The surface covered by this nanobody lay on an ABM domain-containing protein from Actinomycetes. It took in a helical stretch rich in acidic residues, neighbouring strands with hydrophobic side chains, and a proline-rich loop. All structures and outcomes here were computed, and none was tested by experiment.

Target sequence: MSDIRSQSSAPAEHALAEGMPVPPSGALFVQIKLQARPGRTEAAEQAIEKIITPTRANPDCLEFRVLRYRDDPRAFTLLEHWTSMKATDAHGESDYMADYLATREDNFEVLSVDFIHELQPPIPAP

Starting nanobody: DVQLVESGGGLVQAGGSLRLSCAASGFTFSRVSMYWGRQAPGKGREWVSGISLTGKNTAYASSVKGRFTISRDNAKNTLYLQMNNLKPEDTALYYCVKAINIGGIILEEPSELSYWGQGTQVTVSS

Predicted structure:
């Protein structure tokens, strides 16, 4: 755990503003809901499974979970946590995403993309 | 660095046509959704049209549907907007917009996390 600064990393531009410690910022939580198109569930699952390991190996990926709904075999949700907007942008343009993106529109309907916040436990009062 | 350079704006009489172009560089154009946005004098930015990375899917604001056609040429890294039957209310600064990549999904509508060009002015006289 870092000491007084309590700041492992802040965006470089943000960190240069003053002499004060800046908590990590620019982190991005995203929830994506997808539905495999009719007749495409197996192909969609195979395509999205291939990106899990390389996405998690990305040093800017803090969390990447691909989840299936128990009551709907065509429904998927992705829970993603990235260090920054730039990280998500670079991820989407990475070579490991190319095959998935080539078939994404044929395999999936995108039901929603939500930017969300993770609730944190209360910070003890000083 | 992402660069988006719009051209093709100008002064045109109501009922006329214009074709806007956007030269894109600094990213893999064929892997991202693209948009046109606009800002009329004294108003906020508004979404006009969007096109998926393959061009298979397009969407339009209700105010322009049937009059505007978005297209892209991935070999030339160029986005287009054909504007027909122009009306005085179409007068605005028109922007080329690159969508941010979110977990392998590109938003079809602009968000605060999108990259915007400098714009090209379209003025429609009555």

Residues are numbered sequentially along each chain, without an antibody numbering scheme. At the start, the binder's CDR1 met target Glu93 and Asp95, CDR2 met Glu105 and Asp106, and CDR3 reached across Asp89 to the strands. Each variant was built from, and compared with, the best design so far, called the incumbent.

In terms of binding the target, F27I/T54N/G103A presumably made the binder inferior to the incumbent. Binder Thr54 had hydrogen-bonded to target Glu105, while Phe27 had only grazed target Glu93, and Gly103 target His91 and Met97. The variant could not be placed reliably on the target, so contacts offered no explanation.

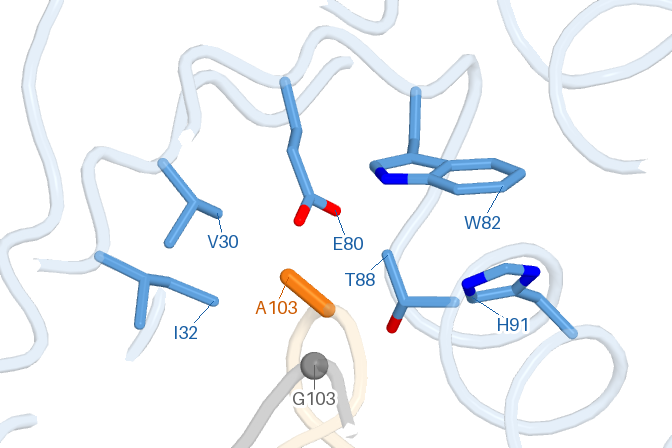
G103A is shown near target Glu80, Trp82 and His91, with the old side chain gray, the new one orange and target residues blue. These views use one predicted model apiece and draw its polar contacts as dashes; the description keeps to bonds found in a majority of the models.

Put simply, V32Y/I100P was predicted to make the binder stick far more tightly. In CDR1, Val32 had scarcely reached target Glu93, whereas the longer Tyr32 lay against Asp89 and Glu93 and hydrogen-bonded to the latter. In CDR3, Pro100 kept isoleucine's contact with target Met85 and may have stiffened the loop. Binder Arg31 also gained contacts with target Gly92 and Glu93. Neither edit was tested alone, and both were carried forward.

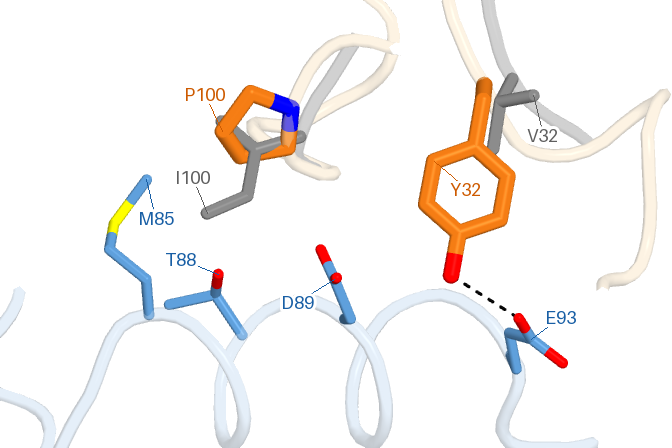
V32Y/I100P is shown with target Met85, Asp89 and Glu93.

R31K/L53F counted as a heavy loser for predicted binding. Binder Arg31 had hydrogen-bonded to the backbone of target Gly92, Glu93 and Ser94, but lysine made no lasting contact. It kept the charge without the branched guanidinium group that can bridge several acceptors. Phe53 in CDR2 met target Arg5, and the binder sat in a different orientation.

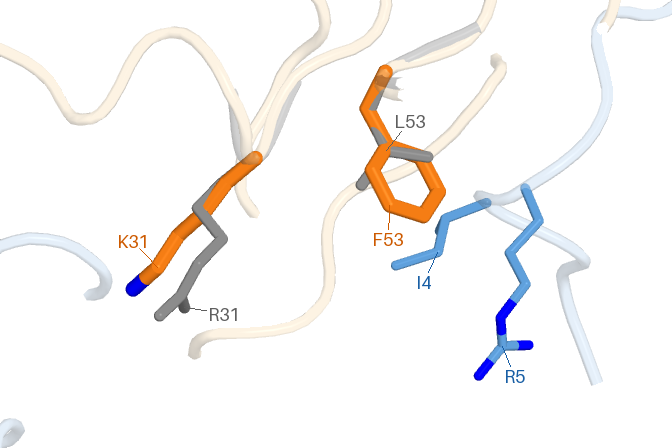
R31K/L53F is shown with target Ile4 and Arg5, the old binder laid onto the new pose.

E112F yielded a binder expected to grip the target more firmly than the incumbent. Glu112 in CDR3 had found no stable partner, while phenylalanine rested against target Pro24 and Phe115. An aromatic ring plausibly suited this nonpolar patch better than a carboxylate, which prefers water. The edit was kept.

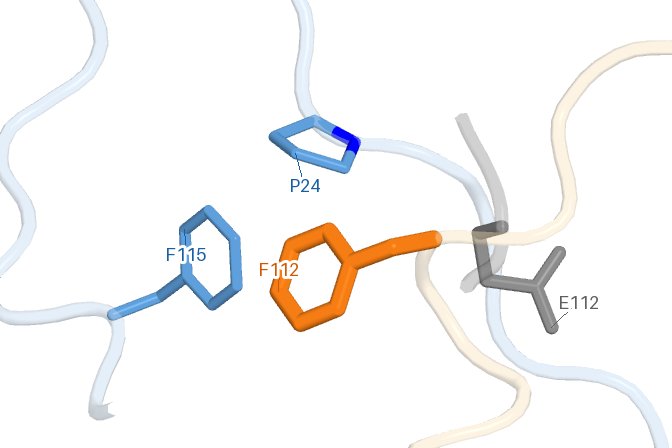
E112F is shown with target Pro24 and Phe115, the old binder laid onto the new pose.

For binding, S52R/P100L/F112Q presumably left the design far inferior to the incumbent. Binder Ser52 had hydrogen-bonded to target Glu105; arginine gave up that bond and brought its positive charge near target Arg37. Leu100 still touched target Met85, but polar Gln112 only skimmed the patch the ring had covered. Repulsion and lost packing may both have contributed.

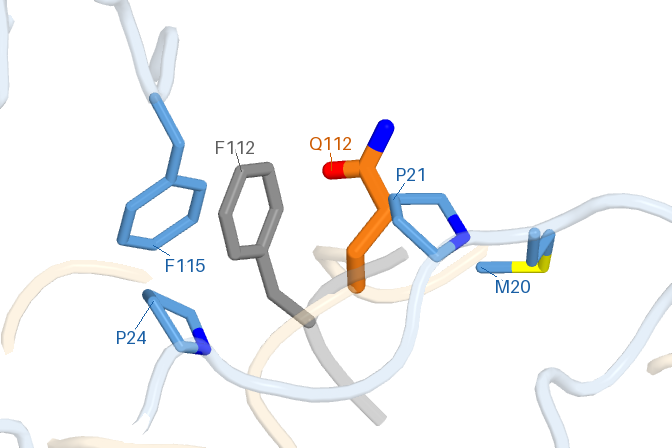
F112Q is shown with target Met20, Pro21, Pro24 and Phe115.

In short, R31Y/P110F/S114L was modelled as making the binder stick far less tightly. Tyr31 lay against target Glu93 and Leu101 but lacked arginine's backbone hydrogen bonds. In CDR3, Phe110 reached target Phe115, and Leu114 kept serine's contact with target Pro23. The added hydrophobic bulk apparently could not replace the polar anchor.

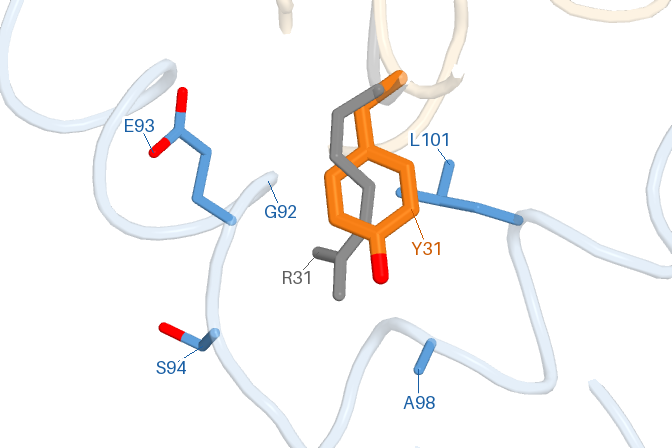
R31Y is shown with target Gly92, Glu93, Ser94 and Leu101.

N101D/G103S/F112V ranked as a large loss for predicted binding. In CDR3, the backbone bonds from Asn101 to target Asp89 and from Gly103 to target Arg104 disappeared, as did the salt bridge between binder Lys98 and Asp89. The small Val112 only brushed the proline-rich loop. Aspartate was probably unwelcome beside an acidic helix, though the edits could not be separated.

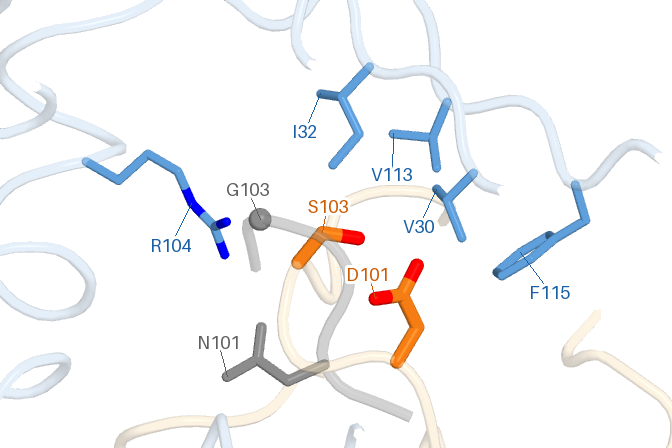
N101D/G103S is shown with target Ile32, Arg104 and Val113, the old binder laid onto the new pose.

N101R/E108R gave a binder whose computed grip was far weaker than the incumbent's. Arg101 kept the backbone bond to target Asp89 and added a salt bridge to Glu80 and a hydrogen bond to the Thr88 backbone. Binder position 108 stayed unengaged. Elsewhere, binder Tyr32, Gly103 and Phe112 lost contacts with target Asp89, Arg104 and Phe115, respectively, which may have outweighed the new bonds.

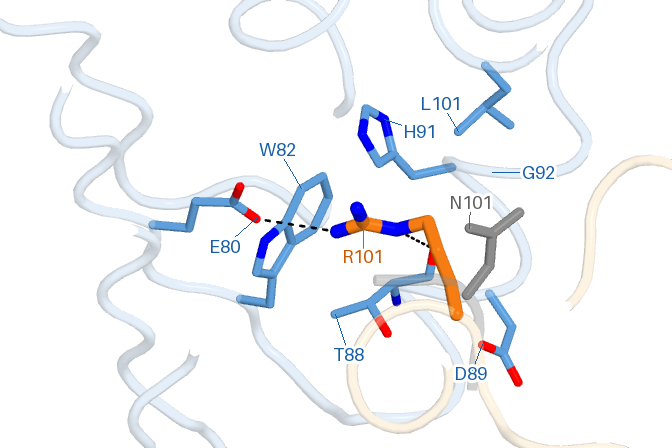
N101R is shown with target Glu80, Thr88, Asp89 and His91.

As a binder, Y32R/S111R/Y115F was presumably on par with the incumbent. Arg32 traded tyrosine's contacts for a salt bridge with target Asp89, and Arg111 reached target Ile4, while binder position 115 remained unengaged. Binder Asn101 lost its bond to Asp89, so gains and losses may have cancelled. The incumbent stayed.

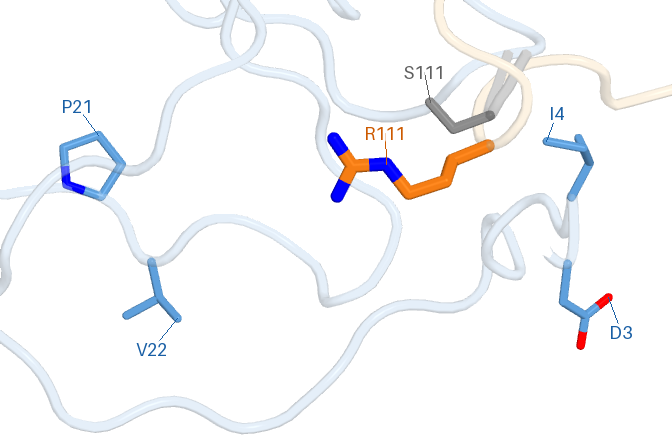
S111R is shown with target Asp3, Ile4, Pro21 and Val22.

Put plainly, N101R alone was predicted to make the binder stick less tightly. This time the arginine lay against target His91 and Gly92, without a salt bridge to Glu80 or the backbone bond to Asp89. Binder Tyr32 and Gly103 again lost contacts, suggesting that the long side chain unsettled the fit in this background.

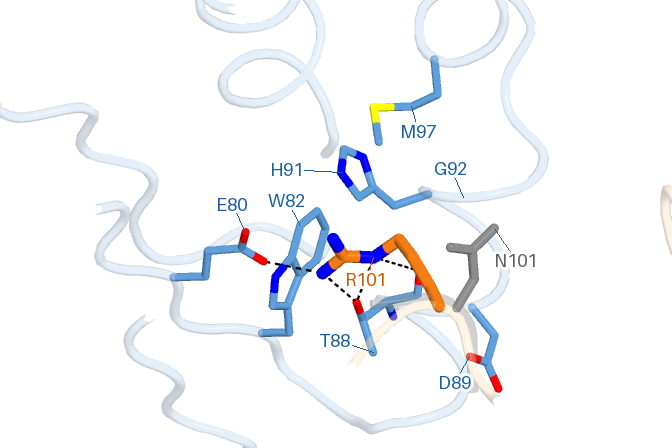
N101R is shown with target Glu80, Asp89, His91 and Gly92.

R31L/N101D could be called a major loser for modelled binding. Leu31 touched target Glu93, but its hydrocarbon side chain could donate no hydrogen bonds. Asp101 abandoned target Asp89 and lay against Phe115 instead, consistent with repulsion between the carboxylates.

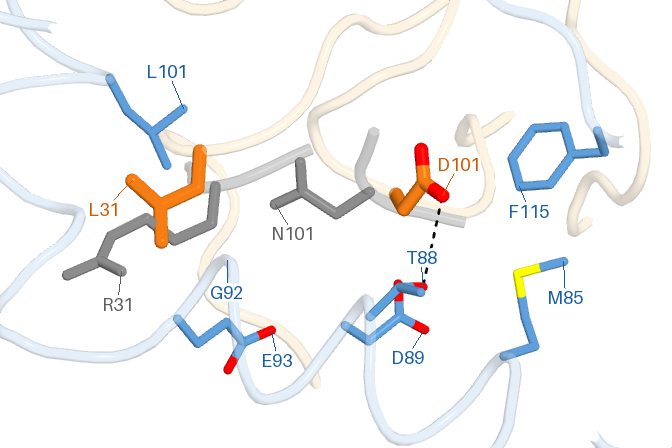
R31L/N101D is shown with target Asp89, Gly92, Glu93 and Phe115.

S52K/G103R produced a binder expected to hold the target far less firmly than the incumbent. Long cationic residues replaced small ones that had bonded to target Glu105 and Arg104. Crowding was a possible cause, but no dependable complex emerged to confirm it.

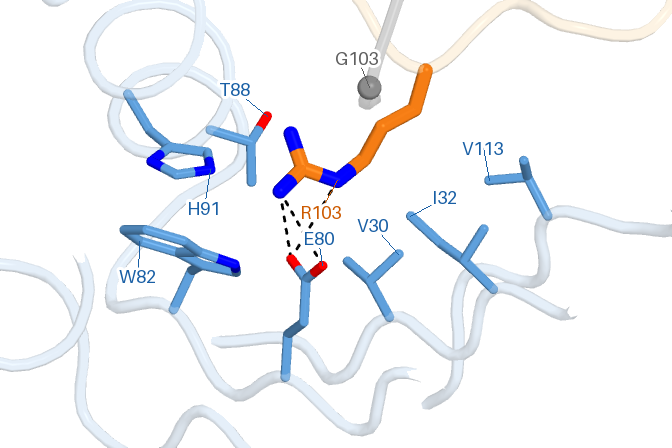
G103R is shown near target Val30, Ile32, Glu80 and Trp82.

In terms of binding, P110L/S111Y presumably left the design level with the incumbent. Both CDR3 positions had only skirted the proline-rich loop; now Leu110 met target Met20, and Tyr111 met Met20 and Pro23. This edge seemed to tolerate larger side chains without rewarding them, and the edits were dropped.

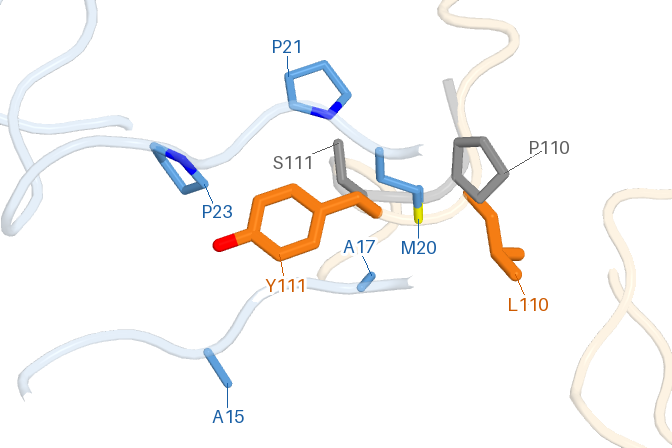
P110L/S111Y is shown with target Met20, Pro21 and Pro23, the old binder laid onto the new pose.

Simply stated, F27Y was predicted to loosen the binder's attachment. Phe27 in CDR1 had made only glancing contact with target Glu93, and tyrosine made none that persisted. So small a change at the interface did not explain the result.

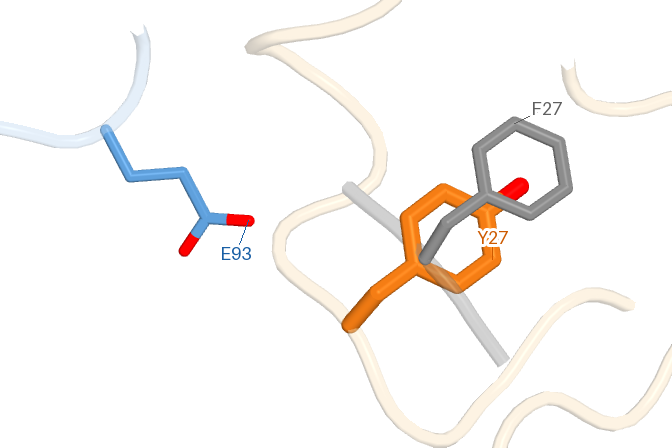
F27Y is shown with target Glu93.

R31L/S52Y came out as a severe loss for computed binding. Leu31 again lacked arginine's backbone bonds. Tyr52 gave up serine's bond to target Glu105 for bonds to Arg104 and the Leu101 backbone, but the binder adopted another orientation, and these evidently did not compensate.

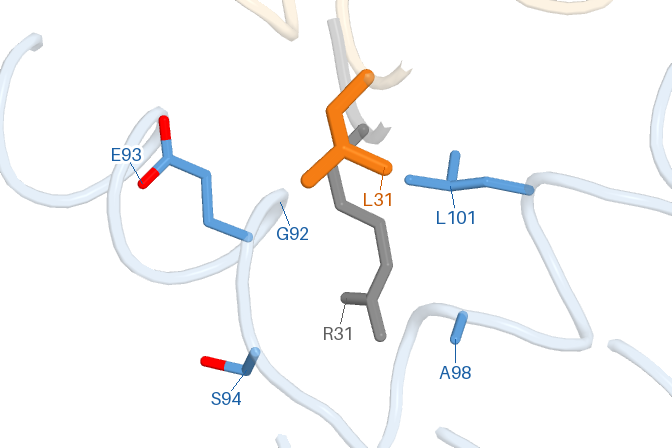
R31L is shown with target Gly92, Glu93, Ser94 and Ala98.

F27R yielded a binder predicted to grip less firmly than the incumbent. The arginine found no target partner, and neighbouring binder Thr28 lost its hydrogen bond to target Glu93. Taken with the tyrosine result, this suggested that Phe27 helped to shape CDR1.

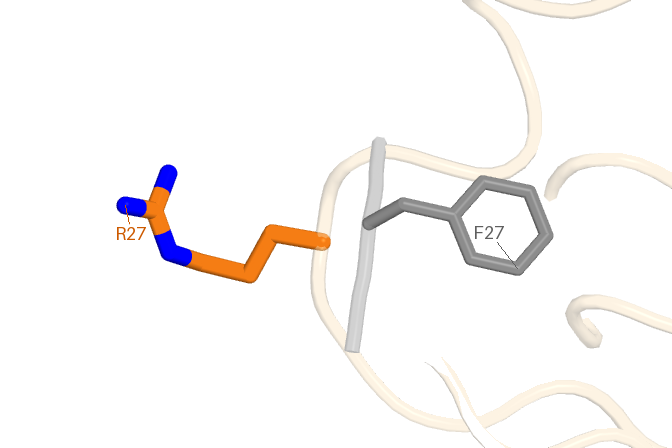
F27R is shown with the old binder laid onto the new pose and no target residue close enough to draw.

For binding the target, T28I/N101R/E108R presumably made the design superior to the incumbent. Ile28 exchanged threonine's hydrogen bond for packing against target Glu93. Arg101 formed a salt bridge with target Glu80 and bonded to Thr88 and Asp89, despite lying near the like-charged Arg104, while Arg108 stayed unengaged. Only T28I separated this variant from the unsuccessful N101R/E108R, so it made the difference in that background. It may have helped the binder accommodate Arg101, since binder Tyr32 and Phe112 now kept their contacts. All three edits were carried forward.

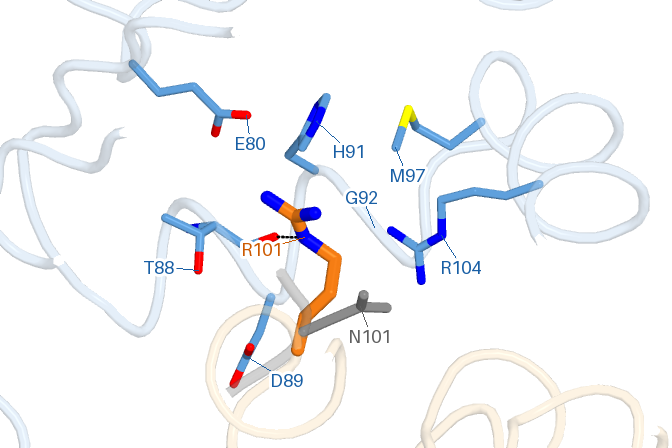
N101R is shown with target Glu80, Thr88, Asp89 and Arg104.

Put simply, T54N/N57D was expected to make the binder stick far less tightly. Asn54 still bonded to target Glu105, but Asp57 exchanged asparagine's bond to that residue for a salt bridge with target Arg37. A negative charge so near Glu105 and Asp106 may have cost more than the bridge returned.

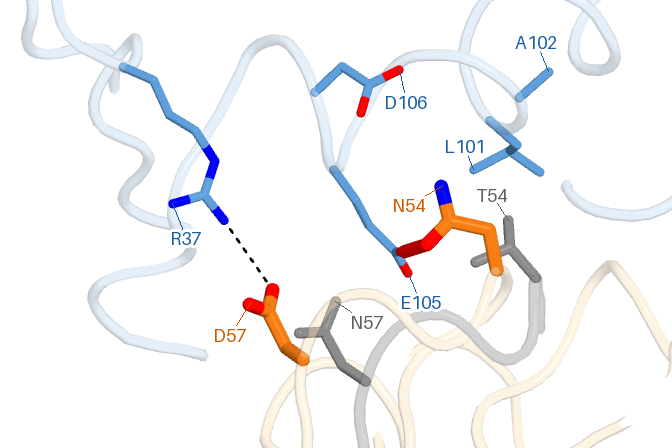
T54N/N57D is shown with target Arg37, Glu105 and Asp106.

The best design overall carried T28I/V32Y/I100P/N101R/E108R/E112F. Its interface was modelled with confidence, and it was predicted to bind far better than the starting nanobody.

Final nanobody: DVQLVESGGGLVQAGGSLRLSCAASGFIFSRYSMYWGRQAPGKGREWVSGISLTGKNTAYASSVKGRFTISRDNAKNTLYLQMNNLKPEDTALYYCVKAPRIGGIILREPSFLSYWGQGTQVTVSS

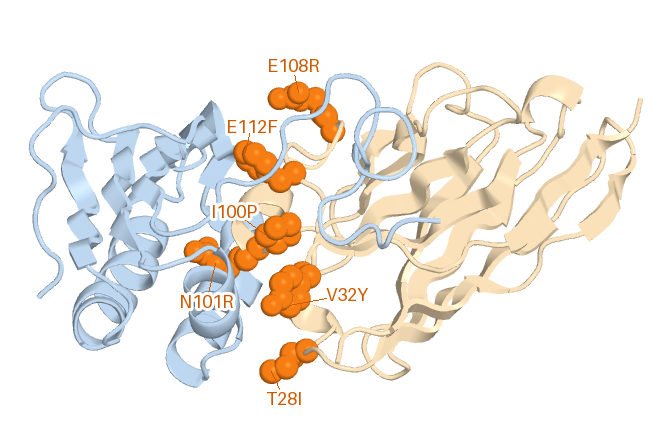
The final complex is shown with the target pale blue, the binder pale orange and the side chains that differ from the start as orange spheres.

Along the target's acidic helical face, the predictions favored well-placed hydrogen-bond donors. Binder Arg31 served the backbone of target Gly92 to Ser94, and Tyr32 served Asp89 and Glu93. The compact, neutral Ser52, Thr54 and Asn57 surrounded target Glu105, with Lys56 paired to Asp106. Binder Arg101 reached target Glu80 profitably only in the company of Ile28 and Arg108.

Elsewhere the predictions favored nonpolar side chains: binder Pro100 at target Met85, isoleucines 102, 105 and 106 over the strands, Leu113 at target Leu16 and Met20, and an aromatic ring at binder position 112 between the proline-rich loop and target Phe115. They argued against replacing binder Phe27 or Arg31 and, less certainly because those edits never came alone, against enlarging Ser52 or Gly103 or placing aspartate at binder positions 57 or 101.